# Tuning a Nanobody Against a GAF Domain Protein

The target is a GAF domain-containing protein from Actinomycetota, possibly represented here by just one domain.

Target sequence: MRACGLEALERILSDDGEPDDVLRSAVGALAEEPALVWAGVAFLEENELELGPQAGEPDEARRRRFPIVYNGSPVGELWVDGDSDSDFLAHVADLLSTHVLIGWDTRGERWDP

Starting nanobody: ELQLVESGGGLVQAGGSLTVSCAASGDIKDLYSMGWSRQAPGKERELVAEILFGGIILYADTVKGRFTISRDNAKNTLYLQMNSLKPEDTAMYYCAAMDLYSPPGGFYHWGQGTQVTVSG

In silico complex, binder last:
């Protein structure tokens, strides 16, 4: 059970910072979870799924995708590499929805470290 | 458990056309996504085409304009119409699905694959 990790992520996501900075902090926190080695957010725009903020060391063989849906419309996906609680990750994907919608409008160039 | 069974693969000449099908054992209209991936010998598996929740369709750049993905919800079947086939389209084609309503999310269901061979 990852209740403590969720609480930390909820604090990051409630921050009044810029959407791209908040998303970058969220994937950074996810990549530091013990059961995960990498996390990223992919944006869905114009029928393309484009990876934006990411953190950690990718291991594509262990990749899991979690839909990010805002008001019934897909806006992106949360990708993680590793074996963490799926209910936790699905909830994180739901919490990301507003930031993913707003972050996409800033063109993604602020995703580089 | 959702089961996916591909069919329709075979040998086809370059420039030809082929349709592959994926029969699902359950209701497909509410899935987050269904799609096709392919794997050639010695290559990594790559996404070819996908229908996402809300009807959004994604294609790999290598197949845009040549391949058309569609589904028939009444028959619980996904299709991939492949036109203008090239030898580099030779691969095992796999049907895949992700279930939005099966917590936890993020799972893929895969079929066994159907072989497409394009001779040129």
């Amino acid at each position: 059970m990852r209740a403590c990790g969720l609480e930390a992520l909820e604090r990051i996501l409630s921050d009044d910072g810029e959407p791209d900075d908040v998303l970058r902090s969220a994937v950074g926190a996810l990549a530091e979870e013990p059961a995960l080695v990498w996390a990223g957010v992919a944006f869905l725009e114009e029928n393309e799924l484009e990876l934006g903020p990411q953190a950690g060391e990718p291991d594509e063989a262990r990749r899991r995708r979690f839909p990010i849906v805002y008001n019934g419309s897909p806006v992106g996906e949360l990708w993680v590499d590793g074996d963490s609680d799926s209910d936790f990750l699905a909830h994180v994907a739901d919490l990301l929805s507003t930031h993913v919608l707003i972050g996409w409008d800033t063109r993604g160039e602020r995703w580089d470290p | 458990e959702l089961q996916l069974v591909e069919s329709g693969g075979g040998l086809v000449q370059a420039g030809g056309s082929l349709t592959v099908s994926c029969a699902a054992s359950g209701d497909i209209k509410d899935l987050y996504s269904m799609g096709w991936s392919r794997q050639a010998p010695g290559k990594e598996r790559e996404l070819v085409a996908e229908i996402l929740f809300g009807g959004i369709i994604l294609y790999a750049d290598t197949v845009k304009g040549r391949f058309t993905i569609s589904r028939d919800n009444a028959k619980n079947t996904l299709y991939l119409q492949m036109n203008s086939l090239k030898p580099e389209d030779t691969a095992m084609y796999y049907c895949a699905a992700m279930d939005l309503y099966s917590p936890p999310g993020g799972f893929y269901h895969w079929g066994q694959g159907t072989q497409v061979t394009v001779s040129g």

The site lies mostly on target strands, where nonpolar Leu44, Pro67 and Pro74 mix with charged Glu48, Arg65 and Glu77. Loop residue Asn47 and helical Ser86 also contribute.

All structures and outcomes are computed rather than measured, with binding changes reflecting how a prediction model scores each variant's interface. Numbering runs sequentially along each chain, not by an antibody scheme. Every step swaps binder residues in the template, the best design so far.

## 1. Glu50Val/Ile56Leu

Problem: In the binder's CDR2, Glu50 forms a salt bridge with target Arg65, and Ile56 rests against target Leu44 and Asn47. What does Glu50Val/Ile56Leu do?

Solution: The variant is a poorer predicted binder, with no reliable pose. Valine cannot form the salt bridge, a plausible cost, though neither swap is tested alone.

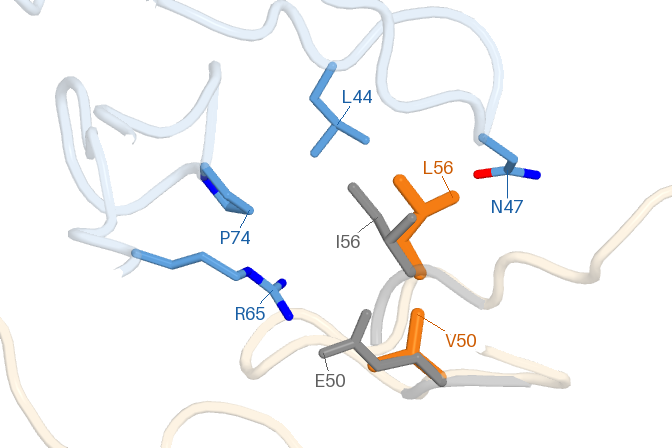
Glu50Val/Ile56Leu overlaid on the template's pose, with old side chains gray, new ones orange, and target Leu44, Asn47, Arg65 and Pro74 blue. Each close-up shows one of several predicted models, with close polar atoms joined by dashes; the text follows the consensus of the predictions, so the two can differ.

## 2. Met98Asn/Gly106Arg

Problem: In CDR3, Met98 lies against target Arg65 and Pro67, while Gly106 grazes target Arg65 and Phe66. How does Met98Asn/Gly106Arg fare?

Solution: It is inferior by the score, and its placement is uncertain. Lost nonpolar packing or added positive charge near target Arg65 could be responsible.

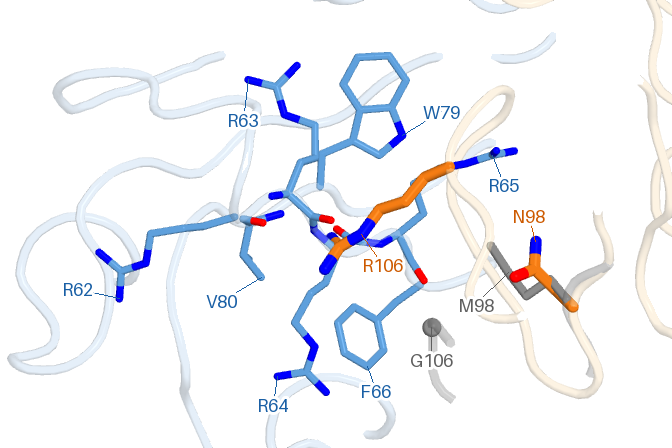
Met98Asn/Gly106Arg overlaid on the template's pose near target Arg64, Arg65 and Phe66.

## 3. Leu58His

Problem: CDR2's Leu58 leans on target Asn47 and Glu48. What follows from Leu58His?

Solution: The swap is predicted to destabilize the complex. No dependable pose emerges, but leucine's shape may suit this patch better than a polar ring does.

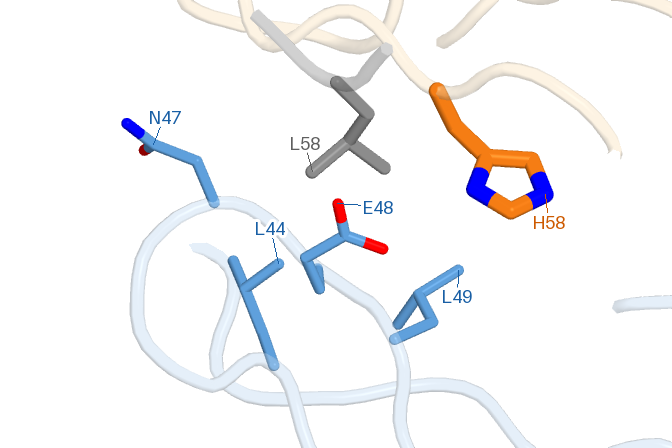
Leu58His beside target Leu44, Asn47, Glu48 and Leu49.

## 4. Phe53Arg

Problem: Phe53 in CDR2 only brushes target Gly72 and Pro74. What happens with Phe53Arg?

Solution: Predicted binding weakens, and the model cannot place the nanobody confidently. Glycine and proline offer arginine no countercharge, which may explain the loss.

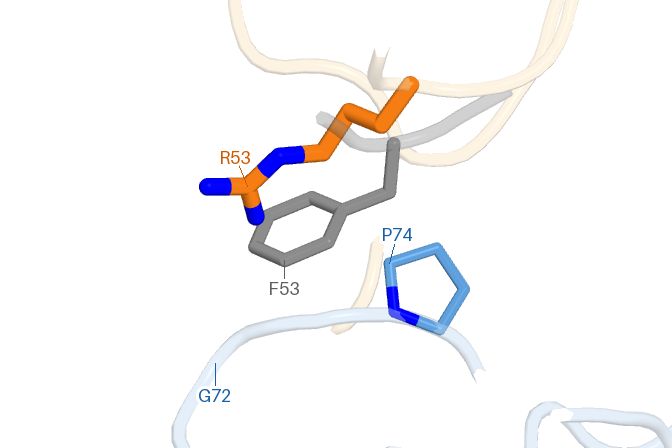
Phe53Arg near target Gly72 and Pro74.

## 5. Tyr32His/Pro104Thr

Problem: CDR1's Tyr32 sits on target Pro67 and hydrogen-bonds to target Glu77, while CDR3's Pro104 meets target Ser86. How does Tyr32His/Pro104Thr compare?

Solution: By the score it is inferior, with an unresolved pose. The shorter histidine might not reach Glu77, although threonine could also disturb CDR3.

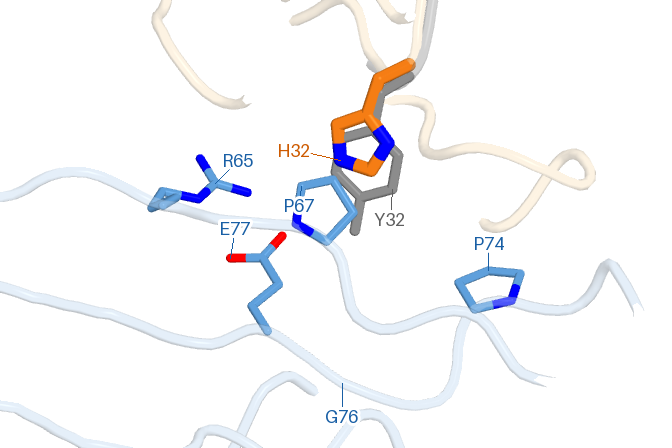
Tyr32His overlaid on the template's pose near target Arg65, Pro67 and Glu77.

## 6. Met98Phe

Problem: Binder Met98 contacts target Arg65 and Pro67. What does the aromatic swap Met98Phe bring?

Solution: It gives a poorer predicted binder without a trustworthy pose. Together with step 2, this suggests that the position prefers a flexible, nonpolar side chain.

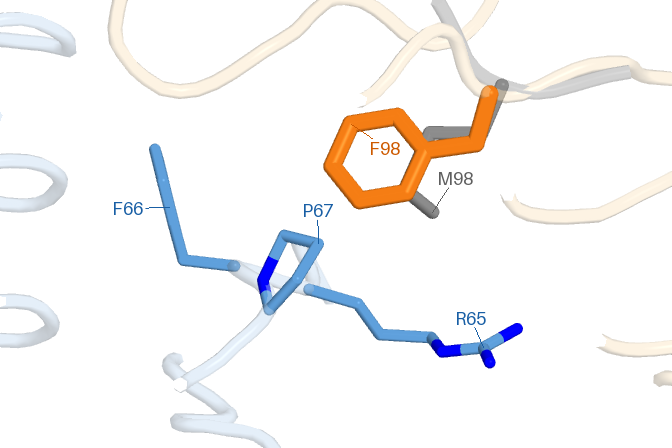
Met98Phe beside target Arg65, Phe66 and Pro67.

## 7. Lys29Phe/Gly105Leu

Problem: CDR1's Lys29 has no consistent target contact, and CDR3's Gly105 skims target Arg65, Phe66 and Ser86. What comes of Lys29Phe/Gly105Leu?

Solution: The score is essentially unchanged, so the starting design remains the template. Phe29 makes no steady contact, and Leu105 grazes target Phe66 and Ala90. Binder Ile56, Tyr101 and Phe107 gain packing while Met98 loses its packing against target Arg65, changes that may cancel out.

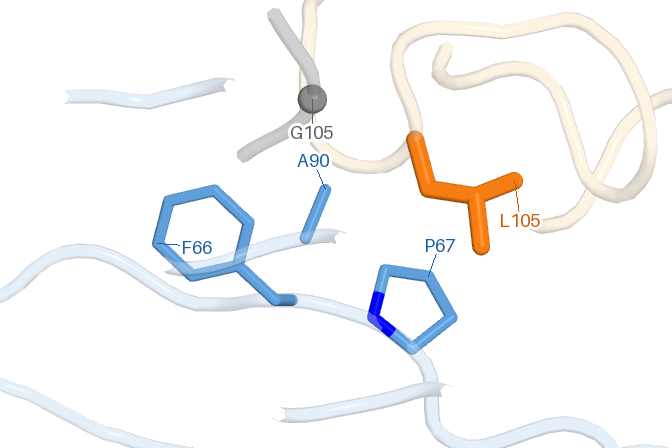
Gly105Leu near target Phe66, Pro67 and Ala90.

## 8. Phe53Met

Problem: The ring of binder Phe53 makes only glancing contact with target Gly72 and Pro74. How does Phe53Met fare?

Solution: It is far superior by the score and becomes the template. Met53 settles against target Pro74. Methionine probably bends to fit where the rigid ring cannot, without the charge that arginine brings.

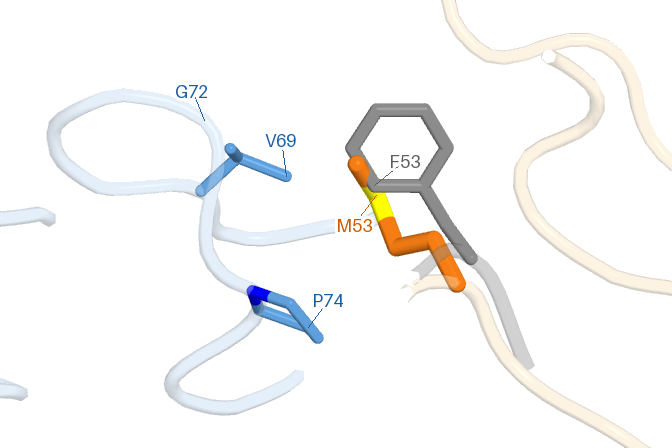
Phe53Met beside target Val69, Gly72 and Pro74.

## 9. Gly105Ala

Problem: Binder Gly105 now lightly touches target Arg64, Arg65, Phe66 and Ser86. What does adding a methyl group through Gly105Ala do?

Solution: The result is a far poorer predicted binder. Ala105 brushes target Phe66, Ser86, Asp87 and Ala90. Binder Leu52 and Leu58 lose their respective packing against target Leu44 and Asn47, while binder Glu44 meets target Ala61. These distant changes suggest that the whole nanobody shifts.

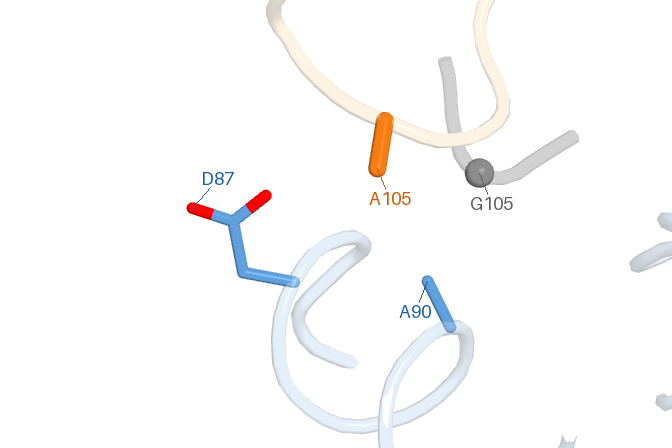
Gly105Ala near target Asp87 and Ala90, with the template overlaid on the new pose.

## 10. Gly105Leu

Problem: Binder Gly105 borders target Arg64 through Phe66, plus Ser86. How does Gly105Leu behave on its own?

Solution: It is inferior by the score, although Leu105 makes backbone hydrogen bonds with target Arg64 and Ser86. Those contacts do not explain the loss. The contrast with step 7 may reflect the different residues at binder positions 29 and 53.

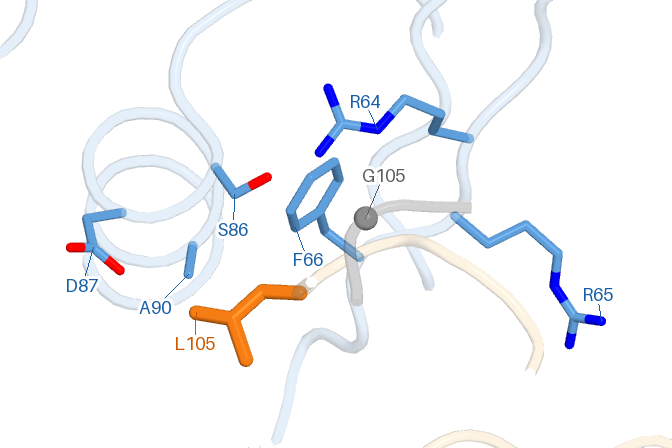
Gly105Leu among target Arg64, Arg65, Phe66 and Ser86.

## 11. Pro103Ile

Problem: CDR3's Pro103 has no lasting contact with the target. What is the effect of Pro103Ile?

Solution: The model predicts a less stable complex. Isoleucine finds no steady partner either, so contacts offer no explanation. Proline's rigid ring may help shape the loop.

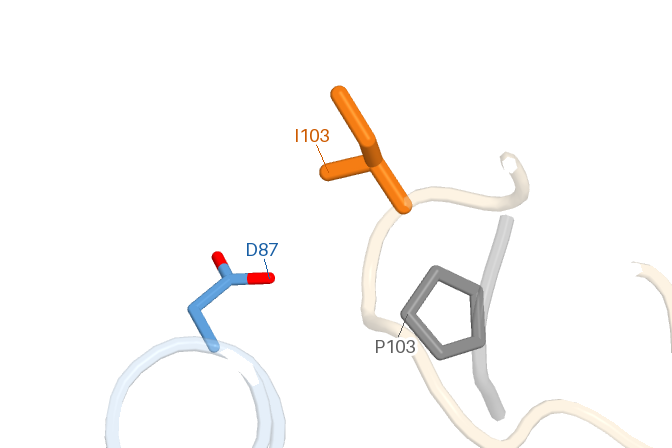
Pro103Ile near target Asp87, with the template overlaid on the new pose.

## 12. Gly105Gln

Problem: Binder Gly105 lightly contacts target Phe66 and the polar Arg64, Arg65 and Ser86. What does Gly105Gln change?

Solution: It yields a poorer predicted binder. Gln105 makes a backbone hydrogen bond with target Ser86 and rests on target Ala90, but binder Leu100 loses its packing against target Val69. Accommodating glutamine may displace part of the loop.

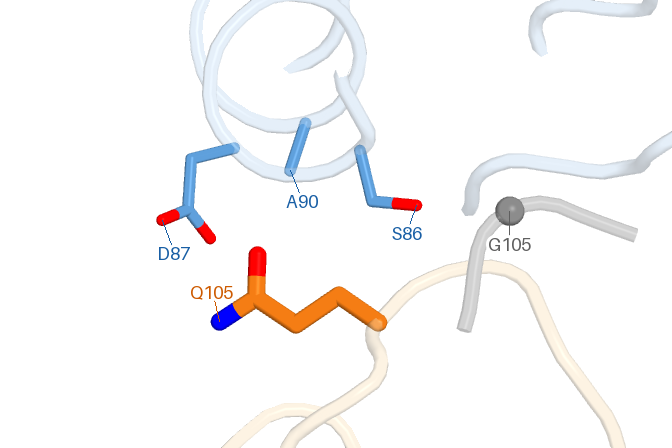
Gly105Gln near target Ser86, Asp87 and Ala90, with the template overlaid on the new pose.

## 13. Pro104Ala

Problem: In this template, binder Pro104 only grazes target Ser86. What happens with Pro104Ala?

Solution: The swap is predicted to stabilize the complex and joins Phe53Met in the template. Ala104 gains a backbone hydrogen bond with target Arg64, and binder Gly105 bonds backbone to backbone with target Arg65. Removing the ring probably lets CDR3 align with this strand. That appears to outweigh losing binder Leu100's packing against target Pro67 and binder Tyr108's hydrogen bond to Arg65.

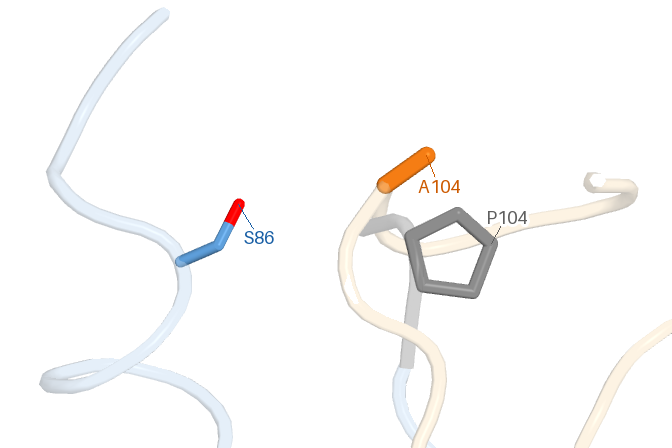
Pro104Ala beside target Ser86.

## 14. Ile56Val

Problem: Binder Ile56 lies against target Leu44 and Asn47. How does the smaller side chain of Ile56Val compare?

Solution: Predicted binding holds level, and the template keeps isoleucine. Val56 retains both contacts and adds target Glu48, so the extra carbon seems dispensable.

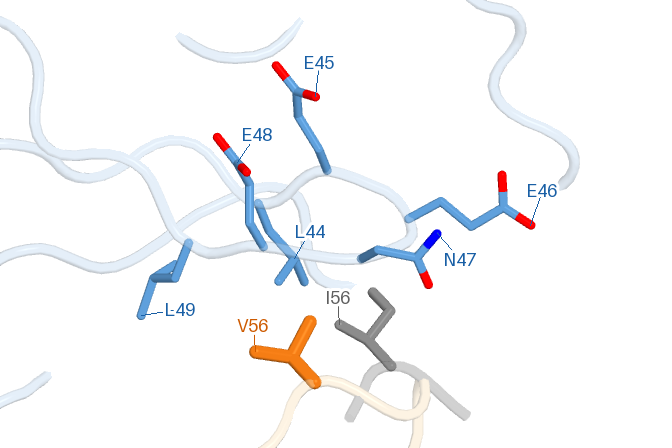
Ile56Val near target Leu44, Asn47 and Glu48.

## 15. Ala104Gly/Phe107Leu

Problem: Binder Ala104 has a backbone hydrogen bond with target Arg64, and binder Phe107 skims target Arg65. What does Ala104Gly/Phe107Leu do?

Solution: The pair is inferior by the score. Gly104 merely brushes target Asp87, Leu107 has no steady partner, and binder Gly105 and Gly106 lose their backbone bonds to Arg65. Binder Lys64, Leu100 and Tyr108 regain earlier contacts, apparently too little to compensate. A third consecutive glycine may loosen the loop, though either swap could be responsible.

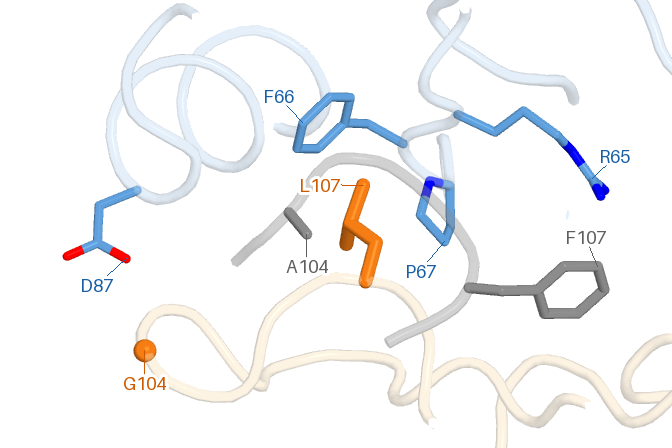
Ala104Gly/Phe107Leu near target Arg65, Phe66, Pro67 and Asp87, with the template overlaid on the new pose.

## 16. Gly105Gln beside Ala104

Problem: Binder Gly105 now pairs with the backbone of target Arg65. How does Gly105Gln fare in this setting?

Solution: It is predicted to destabilize the complex. Gln105 holds no consistent contact, and binder Ala104 and Gly106 lose their backbone bonds to target Arg64 and Arg65. The close approach to the strand probably leaves little room for a side chain.

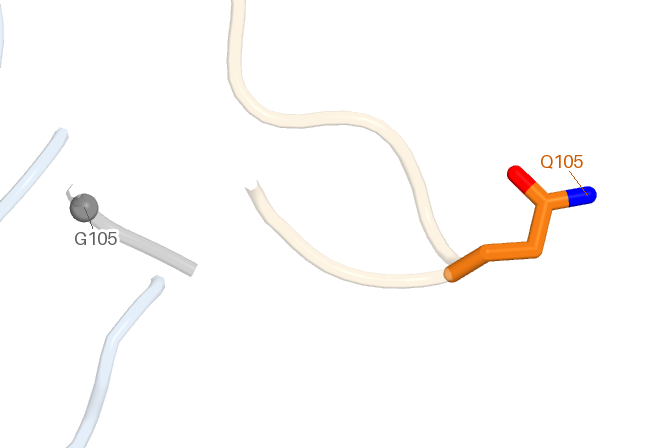
Gly105Gln with the template overlaid on the new pose and no target residue close enough to draw.

## 17. Gly105Trp

Problem: With binder Gly105 bonded to target Arg65, what follows from the large aromatic swap Gly105Trp?

Solution: This variant is a poorer predicted binder. Trp105 leans on target Ala90 and binder Tyr108 regains its hydrogen bond to Arg65, but the backbone bonds from binder positions 104 through 106 disappear. The new contacts seem an inadequate substitute for strand pairing.

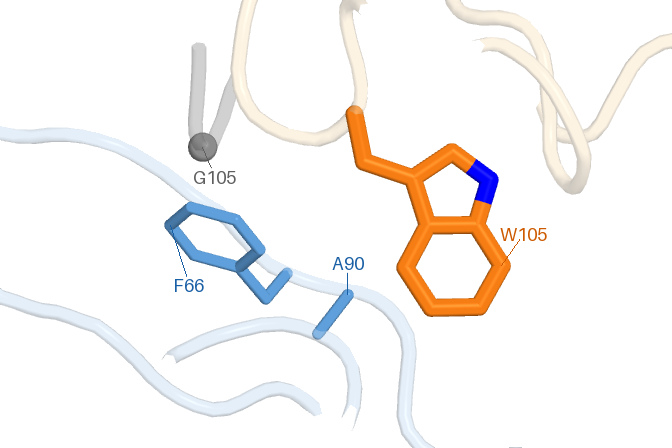
Gly105Trp near target Phe66 and Ala90, with the template overlaid on the new pose.

## 18. Ile57Thr/Tyr108Asp

Problem: CDR2's Ile57 grazes target Asn47, while CDR3's Tyr108 has no steady target contact in this template. What comes of Ile57Thr/Tyr108Asp?

Solution: The pair makes a better predicted binder, and both swaps are kept. Thr57 still only grazes Asn47, and Asp108 has no steady partner. Binder Lys64 regains its salt bridge with target Glu48 and binder Leu100 returns to target Pro67, while binder Gly106 loses its backbone bond to target Arg65. The benefit may be indirect, and neither swap can be credited alone.

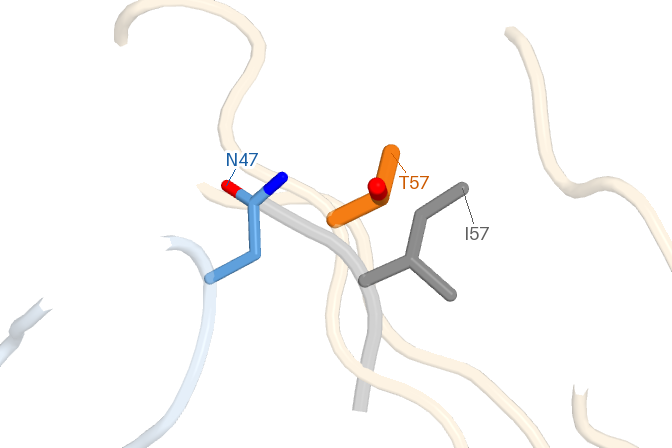
Ile57Thr beside target Asn47.

## What this target wants

The best design carries Phe53Met/Ile57Thr/Pro104Ala/Tyr108Asp. It is far superior to the start by the score, and its interface is confidently predicted.

Final nanobody: ELQLVESGGGLVQAGGSLTVSCAASGDIKDLYSMGWSRQAPGKERELVAEILMGGITLYADTVKGRFTISRDNAKNTLYLQMNSLKPEDTAMYYCAAMDLYSPAGGFDHWGQGTQVTVSG

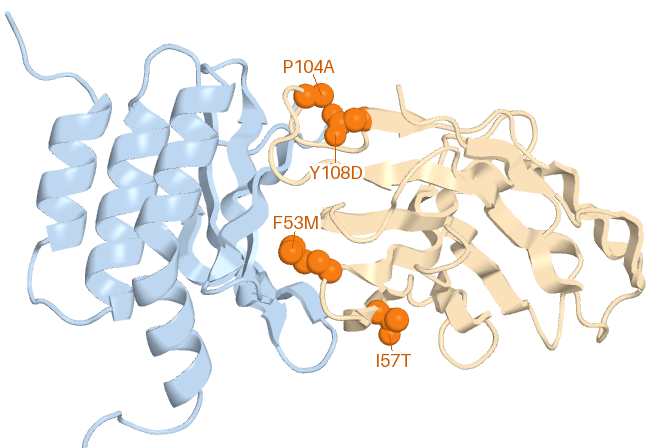
The final complex, with the target pale blue, the binder pale orange and side chains that differ from the start as orange spheres.

The predictions favor nonpolar binder side chains that fit along the target's strands. The clearest case is flexible Met53 against target Pro74. Binder Met98 and Leu100 cover target Pro67, while binder Leu52, Ile56 and Leu58 cover the patch around target Leu44 and Asn47. Valine also serves at position 56.

The favored design keeps polar pairs around this packing: binder Glu50 with target Arg65, binder Lys64 with target Glu48, and binder Tyr32 with target Glu77. In CDR3, the predictions prefer Pro103, Ala104 and Gly105, a stretch that makes backbone hydrogen bonds with target Ser86 and Arg65.

They disfavor arginine at binder position 53, histidine at 58, phenylalanine at 98 and isoleucine at 103. Position 105 is best left as glycine, since every replacement tested alone lowers predicted binding, even when it adds contacts.